# Editing a nanobody against a barstar domain protein

The target was a barstar (barnase inhibitor) domain-containing protein from Micrococcales. Its modelled binding site spanned a strand and the neighbouring helices and loops.

Target sequence: MTTDWIAMPGSPTLEEKSEPYLVRASESGHLRQFLSSAGASVVDVDLGDSTSLVDVVGVLREGLEFPSWCGSGWDAVHDAFPELRAAWPLPLAIVVAGLPKLMAAKPHLALNTVLGLSRLCEEFSIAGDQVLVFYVGDRWDD

Starting nanobody (VHH): QVQLVESGGGLVQPGRSLRLSCAASGYKSRSNTMAWYRQAPGKQRELVASILSSGNTDYADSVKGRFTISRDNGKNTVYLQMNSLKPEDTAVYYCNVQSRNYWGQGTQVTVSS

A model of the two together, with the target as the first chain:
């Protein structure tokens, strides 16, 4: 396989933290330009008013075009995630909006979502493929 | 076969307006982010505006307040209304579907006195 991994920039577009990659909303345009220049597919997922696991999984199913057999739980997301190789050109960047609102309403669900996606992307990385997740929002208070 | 067809470019005087259109065919997507990029001679292609399937928009600083991106999901078409055009807006404008990294052929916009 040719080298097709995206090198992450040390720019103000990305916070100077390792995963999760947090991006201010004001830098969303710069992120998209970077990803496009790197040849990545970009898929947007908006958590919107999600307040339950079923909502979050539903948003992911629709945004990532999971197969019709994908159920409504996190185990279903785990089982469907490998199908991204067939559905999308890689490398793939998943740009997630709405995490700050979910964190405020349901912090345990928000944290589990971030950790779950991170683990799934790591499994891709181990197999030599690249799926990245970026969280876009206005409030990334530490 | 997926095709993106841009139209609406041309030669206009500074201060005038143009409306670009981009029609997508042969493509199905539930989560299309559509965008306009431009490339001036000798420069890198740059993002001008993007619009999510939800309708949320983003703009390059150089065009904020002058350009408006919009979409008609029923026709799978994205538009760029360009007002108060300046010579520095001269470029080939490209339509892009970011979710599948598909690009159109481009349409020339020239702003000249």
């Amino acid at each position: 396989m040719t080298t097709d991994w995206i090198a992450m920039p040390g720019s103000p577009t990305l916070e100077e933290k390792s995963e999760p990659y947090l991006v201010r909303a004001s830098e969303s345009g710069h992120l998209r330009q970077f990803l496009s220049s790197a040849g990545a597919s970009v898929v947007d997922v908006d958590l919107g008013d999600s307040t339950s696991l079923v909502d979050v999984v539903g948003v992911l199913r629709e945004g990532l075009e999971f197969p019709s057999w994908c159920g409504s739980g996190w185990d279903a997301v785990h089982d469907a995630f490998p199908e991204l190789r067939a559905a999308w050109p890689l490398p793939l960047a998943i740009v997630v909006a709405g995490l700050p609102k979910l964190m405020a309403a349901k912090p345990h669900l928000a944290l589990n979502t971030v950790l779950g996606l991170s683990r799934l992307c790591e499994e891709f990385s181990i197999a030599g493929d690249q799926v990245l997740v970026f969280y876009v929002g206005d409030r990334w208070d530490d | 076969q997926v095709q993106l067809v841009e139209s609406g470019g041309g030669l206009v005087q500074p201060g005038r307006s143009l409306r670009l259109s981009c029609a997508a065919s042969g493509y199905k997507s539930r989560s299309n982010t559509m965008a306009w990029y431009r490339q001036a001679p000798g420069k890198q292609r740059e993002l001008v505006a993007s619009i999510l399937s939800s309708g949320n928009t983003d703009y390059a600083d150089s065009v904020k307040g002058r350009f408006t991106i919009s979409r008609d999901n029923g026709k799978n078409t994205v538009y760029l209304q360009m007002n108060s055009l300046k010579p520095e807006d001269t470029a080939v404008y490209y339509c892009n579907v970011q979710s599948r990294n598909y690009w159109g052929q481009g349409t020339q916009v020239t702003v000249s006195s």

Residues are numbered sequentially along each chain. At the start, binder Q98 and S99 in CDR3 paired backbone to backbone with target strand residue V42, while CDR1 and CDR2 reached target D44. Each step edited the baseline, the best design up to that point. All structures and binding outcomes were computed predictions, unsupported by experiment.

## 1. S54->Y/S99->Y

Binder S54 in CDR2 had no stable contact, while S99 in CDR3 paired with target V42 and lay against W88. In predicted binding, changing both to tyrosine was a large improvement, and the variant became the baseline.

Y54 covered target D44, V45 and D46. Y99 kept the backbone pairing and packed against target L64 and P89. The rings probably buried surface that serine could not reach, although their contributions were not separated.

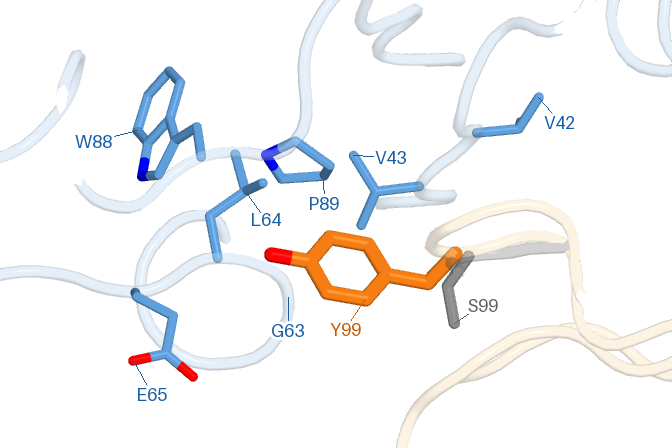
Binder S99->Y, with the old side chain gray and the new one orange, among target residues in blue, including V42, L64, W88 and P89. In every panel, a dashed line is a polar contact in that particular model; the discussion ignores those that don't recur across predictions.

## 2. N32->A

Binder N32 in CDR1 made no lasting contact with the target. The alanine variant had higher predicted affinity than the baseline and was carried forward.

A32 made no stable contact either, but binder Y37 regained packing on target S36, lost in step 1, and binder N101 hydrogen-bonded to the backbone of target A40. The benefit was presumably indirect, perhaps through loop shape.

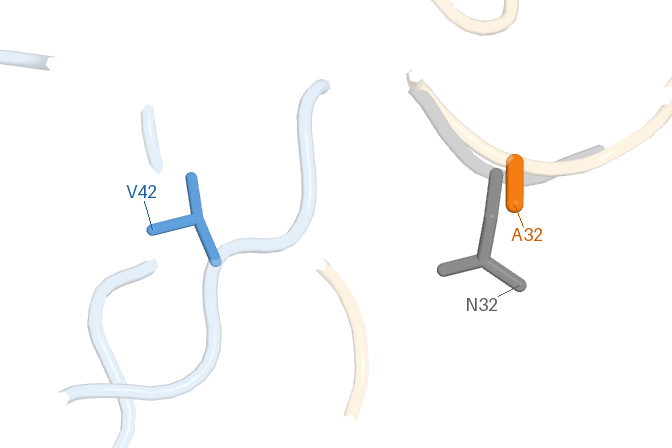
Binder N32->A, shown with target V42.

## 3. L52->T/D58->I

In CDR2, L52 only grazed target R32 and D44, and D58 hydrogen-bonded to target S28. Together the edits were expected to tighten binding, and both were kept.

T52 rested against target D44 and I58 against target S28, while binder T33 and S53 lost contacts with D44. Removing a carboxylate may have suited this acidic target, but neither edit was tested alone.

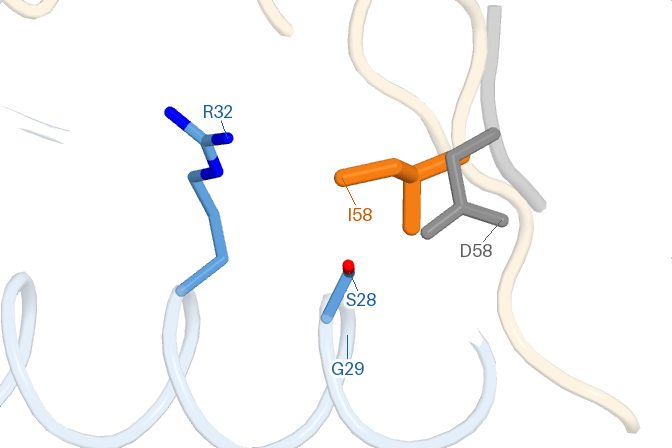
Binder D58->I beside target S28, G29 and R32.

## 4. T52->L/Y54->N

In CDR2, T52 touched target D44, and Y54 lay across target D44, V45 and D46. For modelled binding, the pair of edits was a large setback, and the baseline stood.

L52 still touched target D44, whereas N54 replaced the ring's broad packing with a hydrogen bond to target D46. That bond was probably poor compensation, though the restored leucine may have shared the cost.

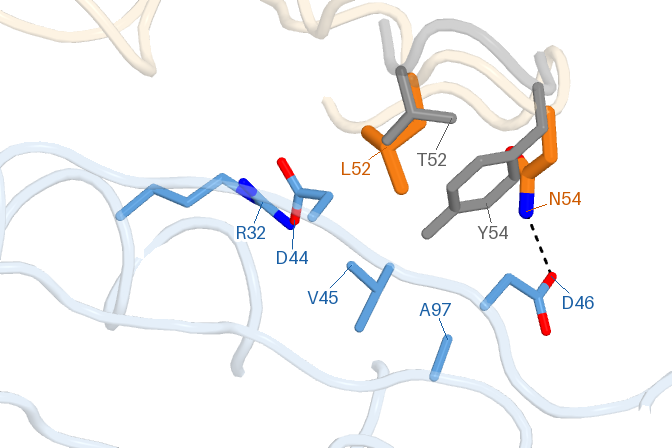
Binder T52->L/Y54->N with target R32, D44, V45, D46 and A97.

## 5. S50->W

Binder S50 in CDR2 made only slight contact with target R32. Predicted affinity was far lower with tryptophan, and the edit was discarded.

The variant could not be placed reliably on the target, so its contacts were unknown. The bulky indole may not have fitted beside target R32.

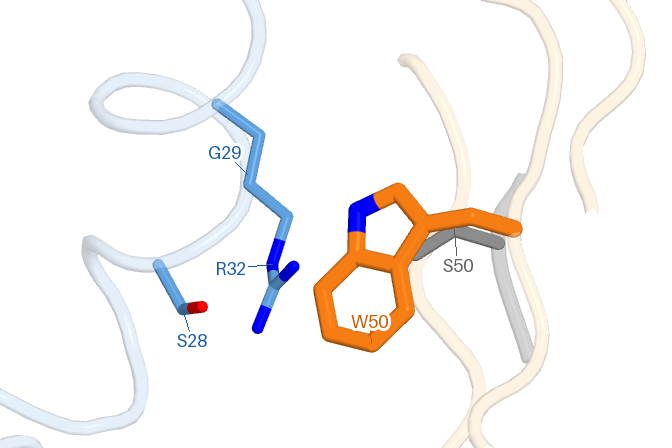
Binder S50->W near target S28, G29 and R32.

## 6. K28->F/Q98->M

K28 in CDR1 hydrogen-bonded to the backbone of target R61 and L64 and leaned on L64. Q98 in CDR3 bonded to and packed against target R32, besides pairing with V42. The replacements were predicted to make binding much weaker and were dropped.

No dependable bound structure emerged. Both edits exchanged hydrogen-bonding side chains for hydrophobic ones, and either could have been responsible.

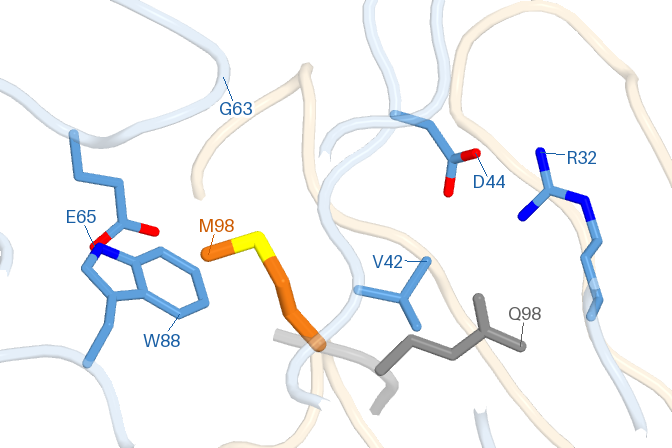
Binder Q98->M with target residues including R32, V42 and D44.

## 7. N56->S

Binder N56 in CDR2 had no regular partner on the target. In predicted binding, serine was neither a gain nor a loss, so the baseline was retained.

S56 also stayed out of contact, and binder Y54 lost its packing on target D44. Position 56 apparently lay outside the working interface.

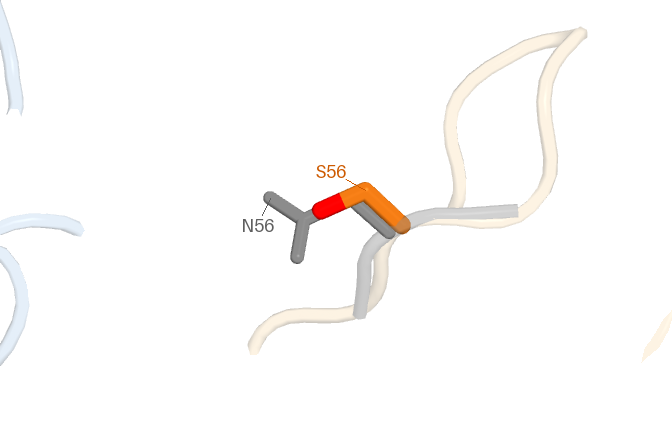
Binder N56->S, with no target residue near enough to draw.

## 8. S29->G

Binder S29 in CDR1 likewise lacked a persistent contact. The glycine variant had similar computed affinity to the baseline and was not adopted.

The glycine found no partner. Binder Y99 gained packing on target L92 while binder Q98 lost packing on target R32, shifts that may have been minor or offsetting.

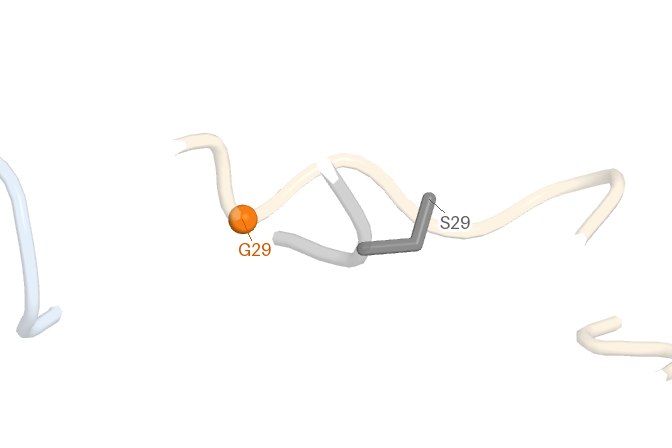
Binder S29->G, with the old binder laid onto the new pose and no target residue within drawing range.

## 9. K28->S/Q98->F

Binder K28 held the backbone of target R61 and L64, and binder Q98 engaged target R32 and V42. These edits were expected to weaken binding greatly, leaving the baseline unchanged.

The modelled complex was too uncertain to interpret. Serine probably lacked lysine's reach, and phenylalanine could not replace glutamine's side-chain hydrogen bond. As in step 6, the two effects were confounded.

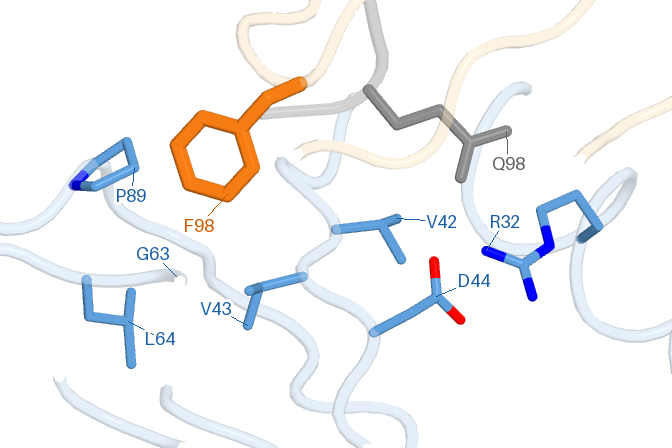
Binder Q98->F, with the variant laid onto the earlier design's pose, near target residues including R32, V42 and D44.

## 10. S29->G/S53->G

Neither S29 in CDR1 nor S53 in CDR2 touched the target consistently. In terms of modelled binding, the double glycine variant was about level with the baseline, which stayed in place.

Neither glycine made a stable contact. Binder S50 gained a hydrogen bond to target R32, and binder S31 lost its bond to the backbone of target E62. Both replaced side chains appeared dispensable.

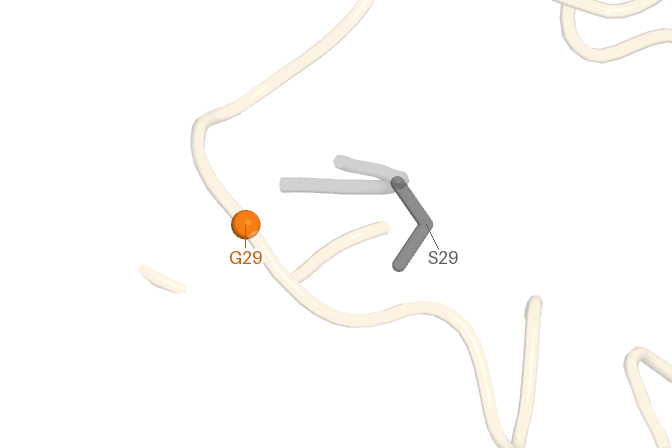
Binder S29->G, with the old binder superposed on the new pose and no target residue close enough to show.

## 11. K28->L/N101->I

Binder K28 bonded to the target backbone at R61 and L64, while N101 in CDR3 brushed target G39, A40 and S41. The variant's predicted affinity was far lower, and it was set aside.

Its placement on the target was unresolved. Leucine could not donate lysine's side-chain hydrogen bonds, a plausible cause consistent with steps 6 and 9, although I101 may also have contributed.

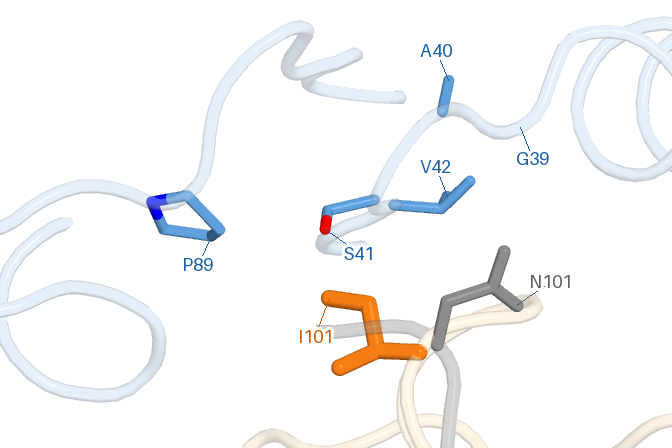
Binder N101->I, with the variant laid onto the earlier design's pose, beside target G39, A40, S41, V42 and P89.

## 12. S31->T/N101->S

S31 in CDR1 hydrogen-bonded to the backbone of target E62, and binder N101 lightly touched target G39, A40 and S41. The edits were predicted to make binding much weaker and were rejected.

No trustworthy pose was obtained. The baseline contacts did not explain so large an effect, since the S31 bond had disappeared in step 10 at no evident cost.

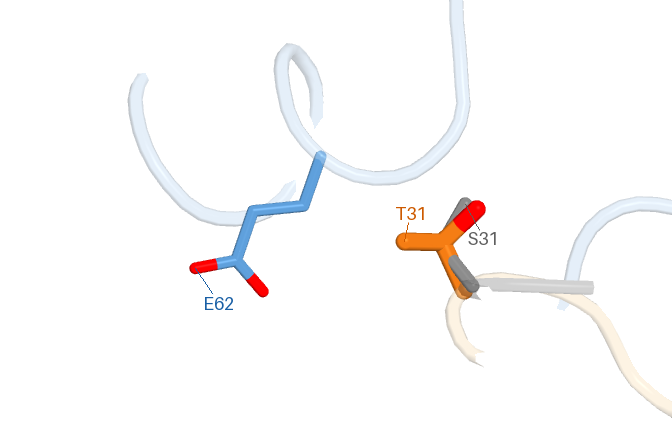
Binder S31->T near target E62, with the variant laid onto the earlier design's pose.

## 13. Y54->R

The ring of Y54 in CDR2 lay over target D44, V45 and D46. For predicted binding, arginine was a major loss, and tyrosine was retained.

The variant had no reliable bound arrangement, even though the nearby aspartates offered complementary charge. This single edit suggested that the patch favored aromatic packing over a flexible, positive side chain.

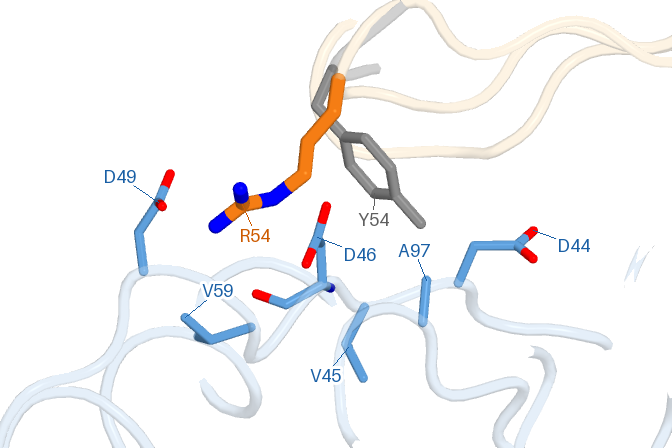
Binder Y54->R, with the variant laid onto the earlier design's pose, near target residues including D44, V45 and D46.

## 14. Q98->D/Y99->S

Both CDR3 residues paired with target V42. Q98 also engaged target R32, while Y99 packed against target L64, E65 and P89 and hydrogen-bonded to E65. Computed affinity was far lower for the variant, so the baseline held.

The backbone pairing survived, and D98 formed a salt bridge with target R32. However, S99 packed only against target W88, and binder Y54 lost contact with target D44 and V45. The salt bridge apparently could not offset the lost packing, though the aspartate itself may have carried a cost.

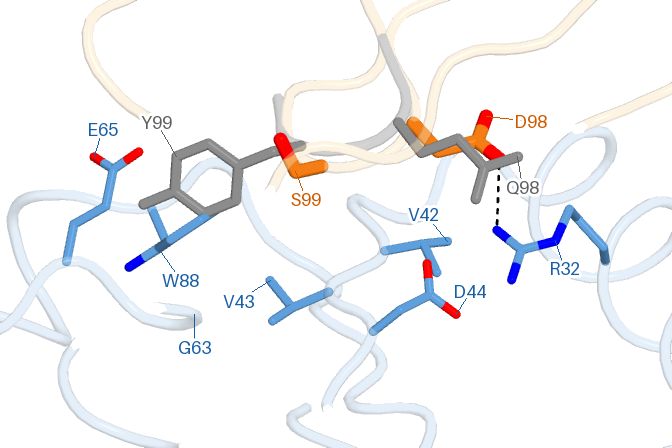
Binder Q98->D/Y99->S with target residues including R32, V42, E65 and W88.

## 15. Y27->I/S50->T

Y27 in CDR1 rested on target E65, and S50 in CDR2 just reached target R32. The edits were expected to leave binding about the same and were not carried forward.

I27 made no stable contact, whereas T50 packed against target R32, and several contacts shifted elsewhere. Gains and losses may have balanced. Position 50 seemed to have room for an added methyl group, though not for tryptophan.

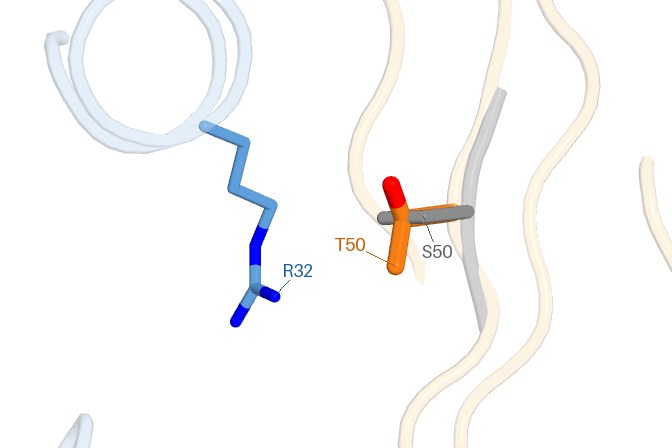
Binder S50->T beside target R32.

## The final design and the target's preferences

The best design came from step 3 and carried N32->A/L52->T/S54->Y/D58->I/S99->Y. Its predicted binding was far better than that of the starting nanobody, and its interface was modelled with confidence.

Final sequence: QVQLVESGGGLVQPGRSLRLSCAASGYKSRSATMAWYRQAPGKQRELVASITSYGNTIYADSVKGRFTISRDNGKNTVYLQMNSLKPEDTAVYYCNVQYRNYWGQGTQVTVSS

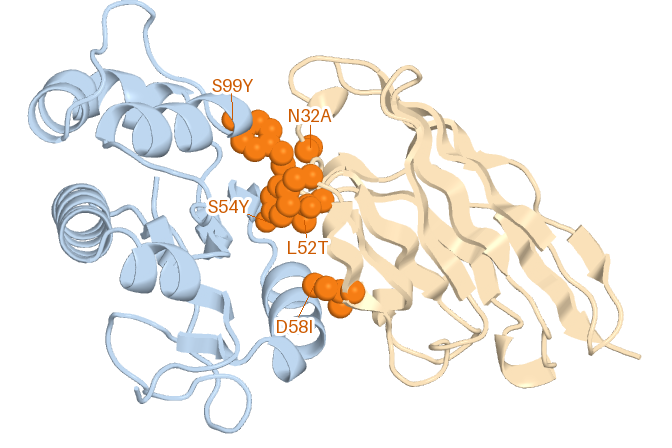
The whole final complex, with the target pale blue, the binder pale orange and side chains that differ from the start as orange spheres.

The predictions favored a binder that paired positions 98 and 99 with the backbone of target V42 and placed tyrosines nearby: Y54 over target D44 to D46, and Y99 against target L64, E65 and P89. Polar contacts surrounded this core, with binder K28 reaching the target backbone at R61 and L64, Q98 bonding to target R32, and R100 forming a salt bridge with target E65. Lysine at 28 and glutamine at 98 appeared worth keeping, although neither was edited alone. Alanine was favored at binder position 32, as were T52 and I58 together, while positions 29, 53 and 56 tolerated small replacements.

The predictions argued against great bulk at binder position 50 and against trading either interface tyrosine, 54 or 99, for a small polar residue, or Y54 for arginine. They also suggested caution at binder S31 and N101, where even conservative edits were costly in combination.